# Shaping a minibinder against a TerB family protein

The target is a TerB family tellurite resistance protein from Bacteroidota, or possibly one domain of it.

Target sequence: MERRDYILDEIRKFGQMVLGLMGKLQRLKENALYHTAYSMADQEFESEAGFSLRMLSEMDRENLEAFLRNHPELSVENLELLADLMIEISDDPGCNQKNFLSVARILIEMATERDKTWSAERIGKLAFIEGKQLAV

Starting binder sequence: NDDDEDDDDEEKKLRRFWKIRFLILMFEFLKQLFRKYNRVKKSNDGDNPEKAKKLKRKIKIDAKVFKIFFYELLKQ

Backbone model:
């Protein structure tokens, strides 16, 4: 098995994991099980990814960039998915919403820099995050 | 191979579903900005003209981004 094939498999697995968590979050939230949904997402993410969202939320831009260089499974698409997950969890009263939104913003900015293309979706997410940060 | 192709199709549908959900959230957010703009515009607060101008500019920019994202999604 070539190393390139292994890395591509890790990229796919990470993306599928995050999409699955967001689906579980949505289903639990639709059933008004908000505490369970956020607790499940936080715990399952750490178990599957090997690092915690809380740890990410405490990093500044420089530390986050250094950390992510050691995580090749975090492709441009997976950076956006991780940001989406952090936005969804940021509504948990038990998390530091300002920090989660700040990291989500940085992740989207990094994805934009790496992709080097204009994306209305990413710009819209940045505008949404800015609005939520002003309301906090 | 057929199983692999089916998994890819389902993943693409799920990613499209989440993009549509975010588009709806952007629209709801734009409605909230417009309501805030109208409230600020009608208030007699001394800072209101500058606040209203900033809100109007943000609504204009965000609405343009929403429209472009919406049309990009329709092409898929």

All structures and binding effects described here are computed, and none is measured.

## 1. What does K41L do?

Lys41, in the binder's first helix, has no lasting contact with the target. The design with leucine here ranks lower than the starting binder, which remains the reference, meaning the best design so far. The variant cannot be placed reliably on the target, and contacts do not explain why.

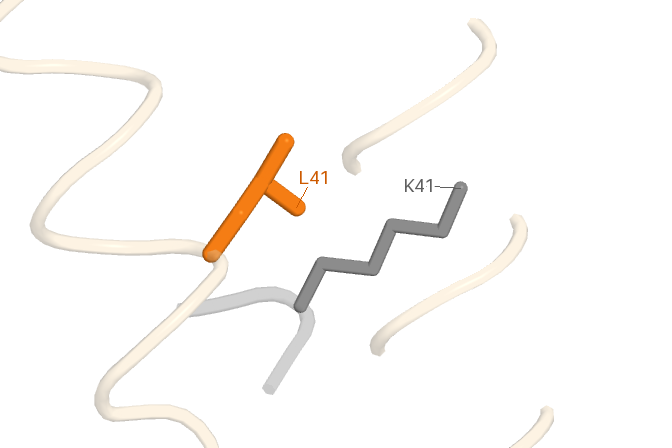
K41L overlaid on the reference, with the old side chain gray and the new one orange; target residues, blue in these close-ups, are too distant to appear. Each close-up shows one of several predicted models, with close polar atoms joined by dashes; the text goes by what most predictions agree on, which may be fewer bonds.

## 2. How do E11H and I68R fare together?

The binder's Glu11 grazes target Arg12, Gln16 and Leu19, while Ile68, in the second helix, rests against target Trp118 and Ala120. The pair is predicted to weaken binding and is dropped. No dependable pose emerges. Arginine may be a poor match for the nonpolar patch under position 68, although the two changes cannot be separated.

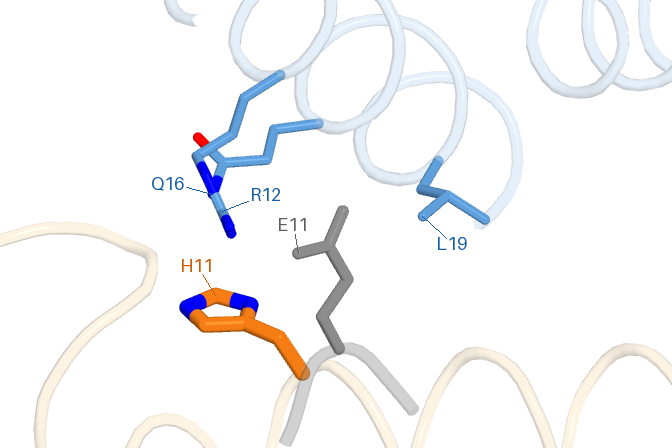
E11H overlaid on the reference, near target Arg12, Gln16 and Leu19.

## 3. What follows from D8F and F22E?

Binder Asp8 only brushes target Arg12, whereas Phe22 lies against target Gly124, Lys125 and Phe128. This design is inferior by the score, so the reference stands. Its placement is uncertain. Glutamate gives up the aromatic packing and may be repelled by the target's nearby Glu121, but D8F could also contribute.

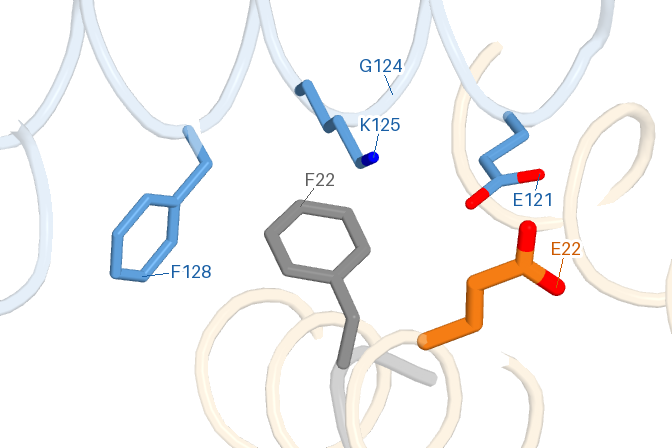
F22E overlaid on the reference, with target Glu121, Gly124, Lys125 and Phe128.

## 4. What is the effect of F22N with I61Y?

The binder's Phe22 again gives up its place on target Gly124, Lys125 and Phe128. Ile61, in the second helix, has no consistent partner. The design ranks higher and becomes the reference.

Asn22 donates hydrogen bonds to target Asp84 and Glu121, and Tyr61 reaches target Ile123. Binder Trp18, Leu25 and Phe29 also gain packing on target Glu88, Phe128 and Ala127, respectively. A neutral amide may suit these acidic neighbors better than the glutamate of design 3, though neither change is tested alone.

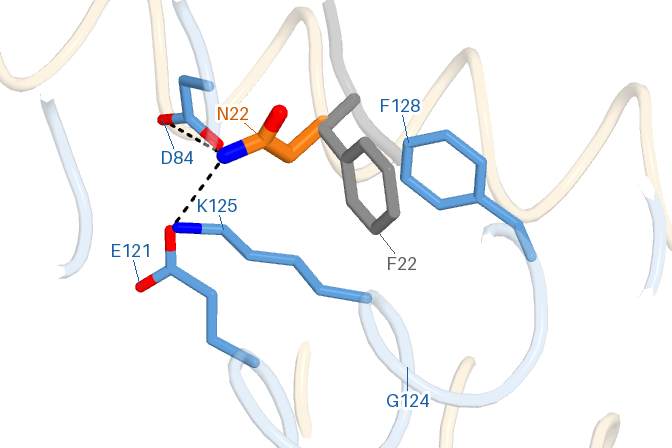
F22N among target Asp84, Glu121, Gly124, Lys125 and Phe128.

## 5. What happens with R21D?

In the new reference, binder Arg21 forms a salt bridge with target Glu88 while sitting near the like charge of target Lys29. The change is predicted to weaken binding greatly and is rejected. No credible pose is found. Reversing the charge probably turns attraction to Glu88 into repulsion, outweighing any relief near Lys29.

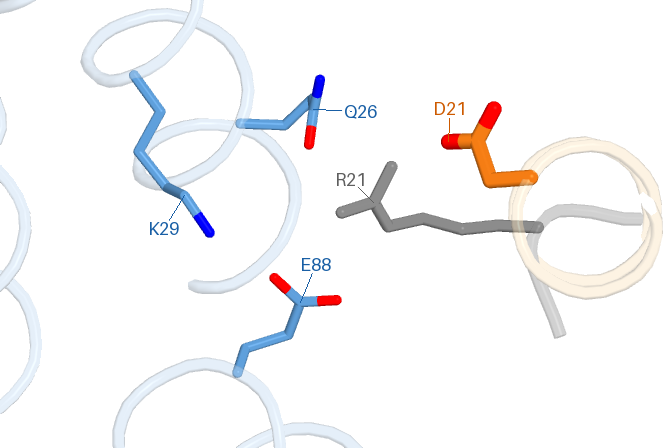
R21D overlaid on the reference, beside target Gln26, Lys29 and Glu88.

## 6. How does E72Y affect the complex?

Glu72, late in the binder's second helix, makes only glancing contact with target Ala120. With tyrosine here, the design ranks far lower and is set aside. Its binding mode is unresolved, and so faint an original contact does not account for a loss this large.

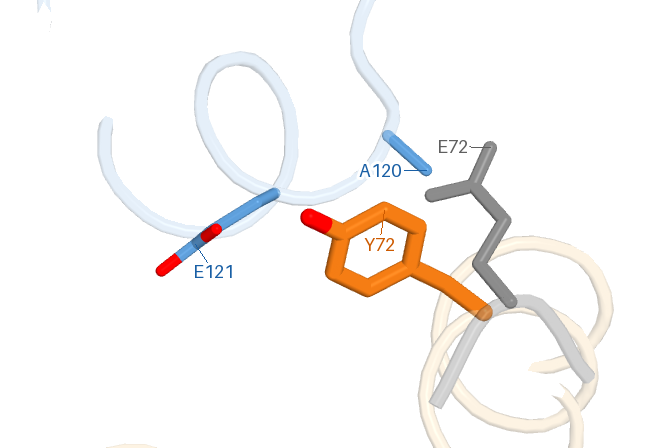
E72Y overlaid on the reference, near target Ala120 and Glu121.

## 7. What comes of R15M?

Binder Arg15 lies along target Leu19 and pairs its charge with target Glu77. Methionine is predicted to destabilize the complex severely, so arginine stays. The variant's position on the target is unreliable. Methionine offers a long nonpolar chain but no charge, which suggests that the salt bridge is an important part of arginine's job.

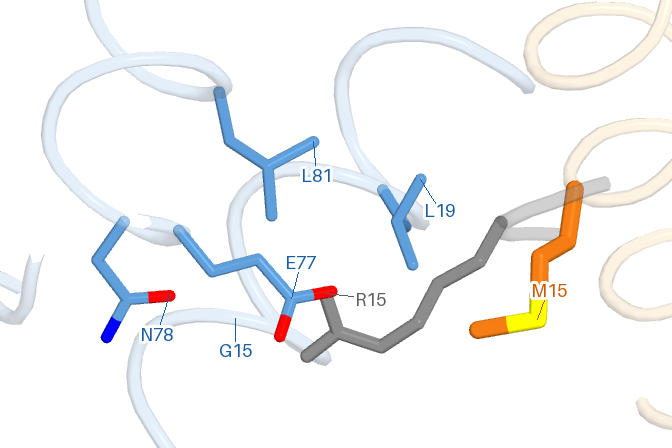
R15M with target Gly15, Leu19, Glu77, Asn78 and Leu81.

## 8. How do E11D, R21L, E72D and K75N fare as a set?

On the binder, Glu11 skims target Gln16 and Leu19, Arg21 pairs with target Glu88, Glu72 grazes target Ala120, and Lys75 has no regular contact. The set is far inferior by the score and is discarded. It yields no trustworthy pose. Losing the Glu88 salt bridge is a plausible cause, as in design 5, but the other changes may share the blame.

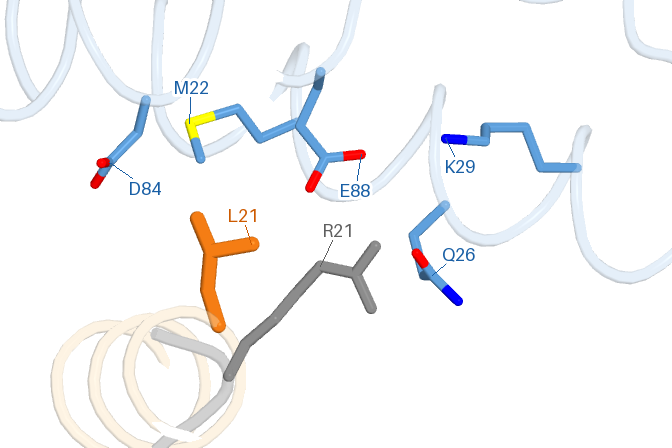
R21L overlaid on the reference, with target Met22, Gln26, Lys29, Asp84 and Glu88.

## 9. What does L25R do?

Leu25, midway along the binder's first helix, leans on target Phe128. The change is predicted to strengthen binding and is carried forward. Arg25 keeps the Phe128 contact and adds a salt bridge to target Glu88. Arginine likely suits this boundary between aromatic and acidic surfaces because its stem can pack while its tip pairs with a carboxylate.

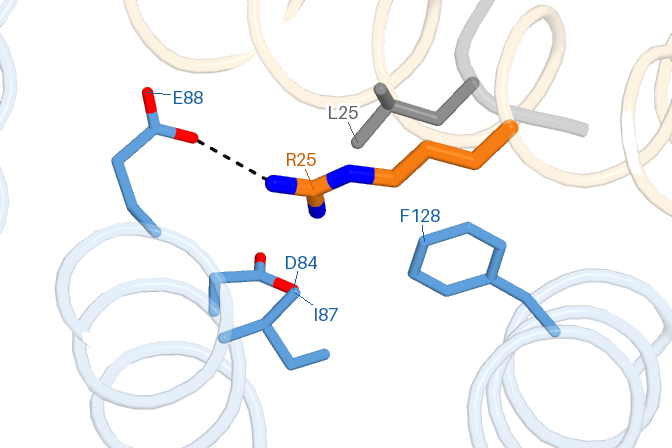
L25R beside target Asp84, Ile87, Glu88 and Phe128.

## 10. What is the effect of K58E?

Lys58, in the binder's second helix, forms a salt bridge with target Glu130. The glutamate variant ranks far below the reference and is not kept. It finds no convincing placement, probably because two negative charges would now face each other where opposite charges met.

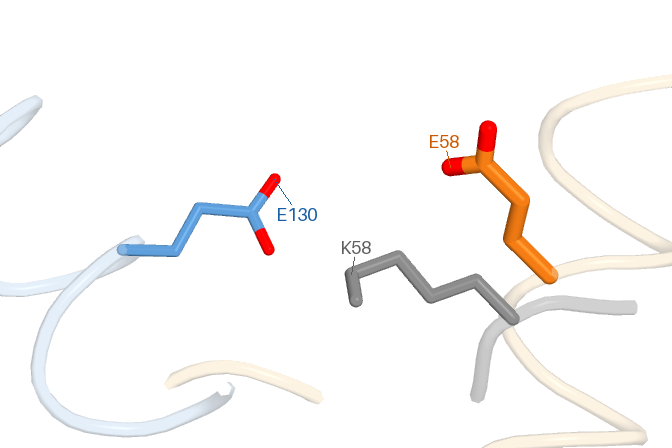
K58E overlaid on the reference, next to target Glu130.

## 11. What follows from Q32N and V65N?

Binder Gln32 lightly touches target Gly131 and Ala135, and Val65 nestles against target Trp118, Ala120 and Ile123. Together the changes are predicted to destabilize the complex, leaving the reference as it is.

Asn32 makes no lasting contact, and Asn65 retains only Trp118. Binder Glu11 also loses target Leu19. A hydrogen bond from binder Asn22 to target Glu121 and a salt bridge from binder Arg25 to target Asp84 evidently do not compensate. The likeliest cost is a polar amide on the nonpolar patch, though V65N is not isolated.

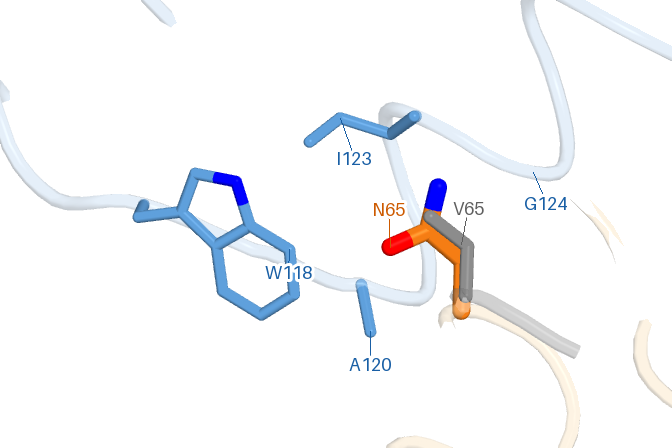
V65N with target Trp118, Ala120, Ile123 and Gly124.

## 12. How do F29V and Q32L fare together?

The binder's Phe29 covers target Ala127, Phe128 and Gly131, while Gln32 brushes target Gly131 and Ala135. The design ranks about level with the reference, and neither change is adopted here.

Val29 still meets Ala127 and Phe128, Leu32 has no steady partner, and binder Asn22 gains a hydrogen bond to target Glu121. The aromatic ring at position 29 appears dispensable. Position 32 loses its contact here too, which points toward V65N as the problem in design 11.

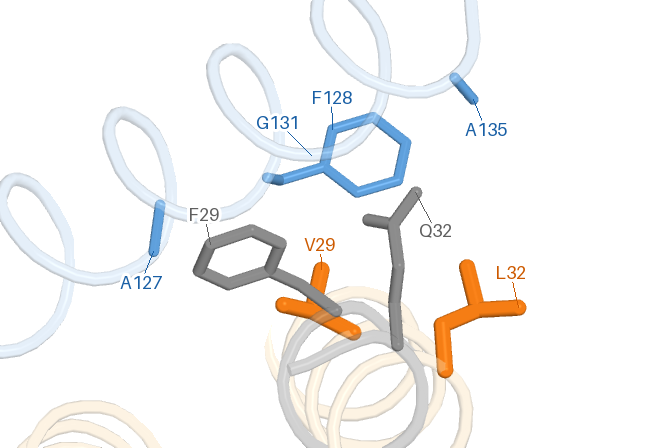
F29V and Q32L near target Ala127, Phe128, Gly131 and Ala135.

## 13. What happens with E11D?

Binder Glu11 now rests on target Leu19. Shortening it to aspartate leaves predicted binding essentially unchanged, so glutamate stays. Asp11 holds on to Leu19 and adds a hydrogen bond to target Gln16. That bond may be worth little at the edge of the interface, where water competes for polar groups.

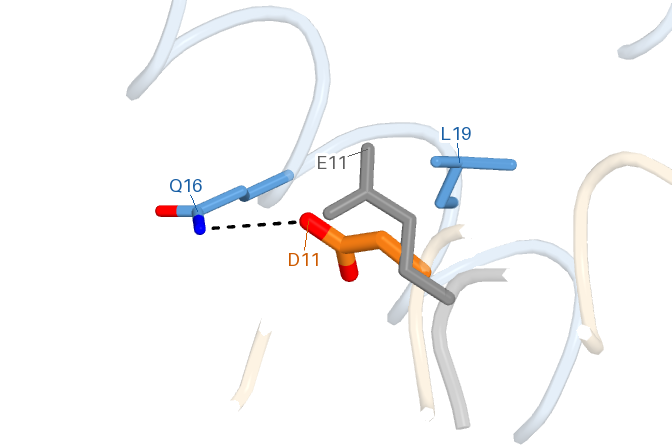
E11D beside target Gln16 and Leu19.

## 14. How does W18I affect the complex?

Trp18, in the binder's first helix, presses against target Met22 and Glu88. The isoleucine design is superior by the score and takes over as the reference. Ile18 keeps Met22 and touches target Asp84 instead of Glu88, while binder Asn22 gains packing on target Phe128. The smaller nonpolar side chain may let the helix settle more snugly.

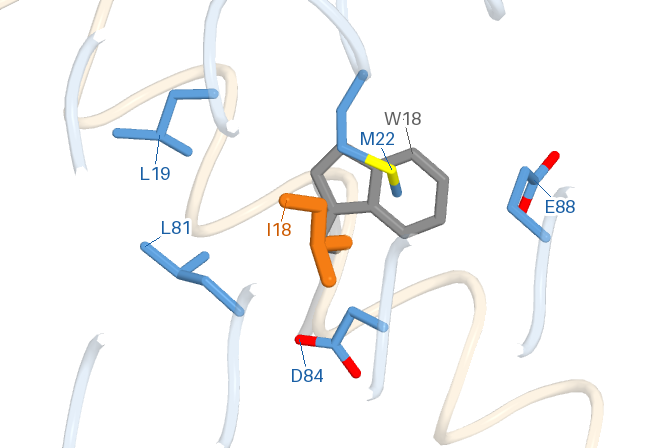
W18I among target Leu19, Met22, Leu81, Asp84 and Glu88.

## 15. What comes of L14I?

The binder's Leu14 sits against target Leu19. With isoleucine the design ranks about the same, and the reference is retained. Ile14 touches target Gly23 as well as Leu19, but the two similarly sized nonpolar side chains seem to serve equally well.

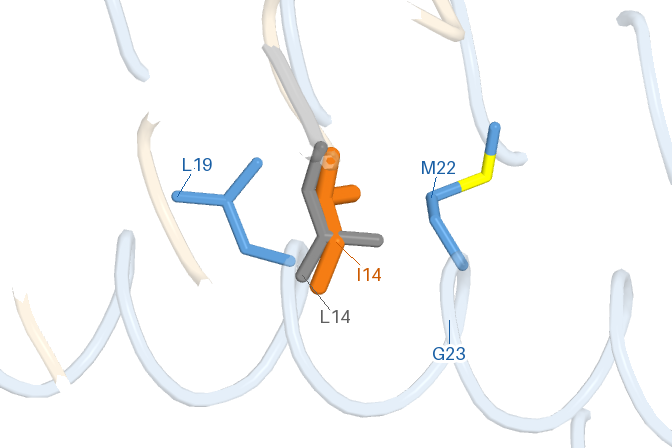
L14I with target Leu19, Met22 and Gly23.

## 16. How do D3S, L14I, F17N and F29V fare as a set?

On the binder, Asp3 has no persistent contact, Leu14 meets target Leu19, Phe17 lies on target Gln26, and Phe29 covers target Ala127, Phe128 and Gly131. The set is predicted to stabilize the complex and becomes the reference.

Ser3 stays clear of the target, and Ile14 spans Leu19, Met22 and Gly23. Asn17 packs against Gln26 and hydrogen bonds to it, while Val29 shifts onto Phe128, Gly131 and Lys132. Elsewhere, binder Arg25 gains a salt bridge to target Asp91, and binder Arg21 and Leu33 gain packing on target Glu88 and Gly131, respectively. Binder Lys19 loses its salt bridge to target Glu121.

Because L14I alone and F29V with Q32L make little difference, the amide pairing at position 17 is an appealing explanation. The gain could equally depend on the combination.

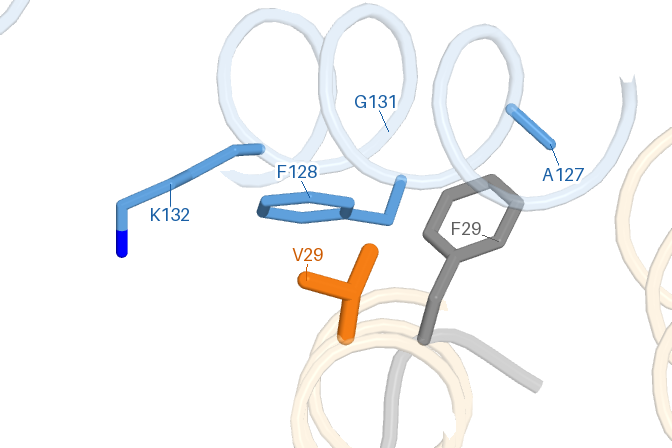
F29V beside target Ala127, Phe128, Gly131 and Lys132.

## 17. What is the effect of M26F, R39I, K58F and I68V?

Binder Met26 contacts target Gly124 and Phe128, Arg39 grazes target Ala135, and Ile68 rests on target Trp118 and Ala120. Binder Lys58 pairs with target Glu130, packs against it and Leu134, and hydrogen bonds to the backbone of Ala127.

The design is predicted to weaken binding sharply and is dropped. No reliable pose results. Phenylalanine can make neither of Lys58's polar interactions, a likely cost given design 10, although the other changes may matter too.

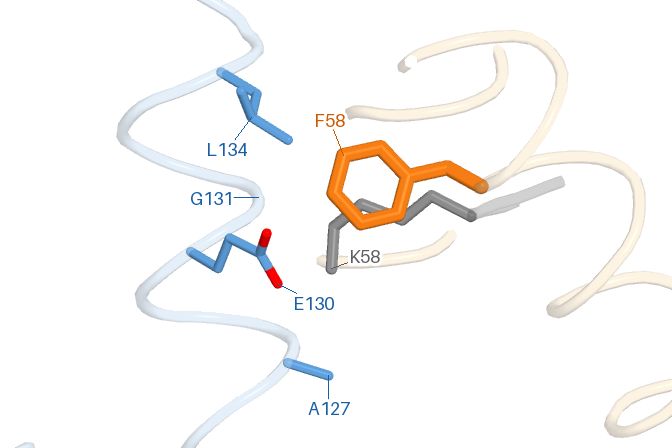
K58F overlaid on the reference, with target Ala127, Glu130, Gly131 and Leu134.

## 18. What follows from N17Q, L33T, V40F and F69M?

Binder Asn17 hydrogen bonds to target Gln26, and Leu33 lies across target Gly131, Leu134 and Ala135. Val40 has no regular partner, while Phe69 covers target Ala120 and Glu121.

This design ranks far lower and is not adopted. Its pose is uncertain. A longer amide at position 17 and altered packing at 33 and 69 could each disturb the fit, and their effects cannot be told apart.

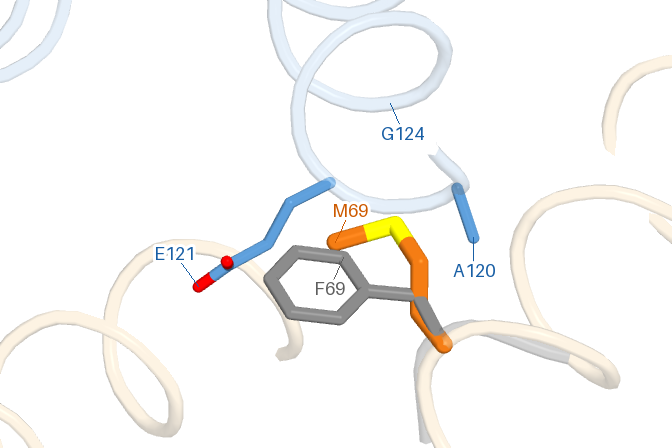
F69M overlaid on the reference, near target Ala120, Glu121 and Gly124.

## Which design ranks highest, and what does this target want?

Design 16 is the best overall, ranking far above the start with a confidently predicted interface. It carries D3S, L14I, F17N, W18I, F22N, L25R, F29V and I61Y.

Final binder sequence: NDSDEDDDDEEKKIRRNIKIRNLIRMFEVLKQLFRKYNRVKKSNDGDNPEKAKKLKRKIKYDAKVFKIFFYELLKQ

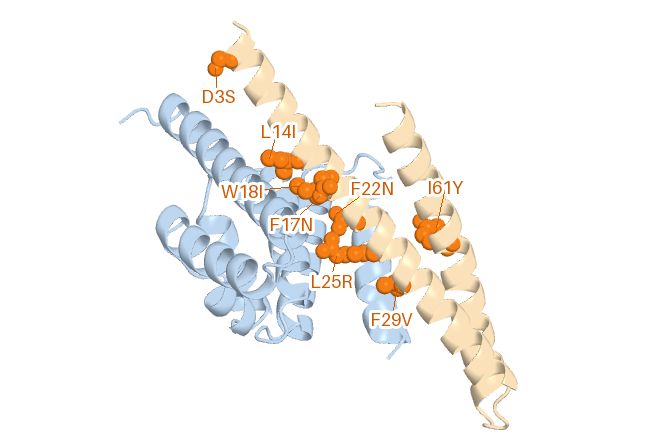
The final complex, with the target pale blue, the binder pale orange and the side chains that differ from the start shown as orange spheres.

The predictions favor positive binder residues facing the target's acids: Arg15 at Glu77, Arg21 at Glu88, Arg25 at Glu88 and Asp91, and Lys58 at Glu130. Single changes support all four positions. Neutral amides appear to suit binder positions 17 and 22, opposite target Gln26 and Asp84, though both arrive alongside other changes. Tyr61, introduced with Asn22, has no steady contact in the final model.

Nonpolar packing supplies much of the rest. Binder positions 14 and 18 take medium-sized aliphatic side chains against target Leu19 and Met22, with isoleucine preferred to tryptophan at 18. Binder Met26, Val29 and Leu33 follow the target helix from Gly124 to Ala135, while Val65, Ile68 and Phe69 cover the patch around target Trp118, Ala120 and Ile123.

The predictions argue against removing or reversing the positive charges at binder positions 15, 21 and 58, and against tyrosine at 72 or leucine at 41. More tentatively, they disfavor an acid at 22 and polar or charged side chains at 65 and 68.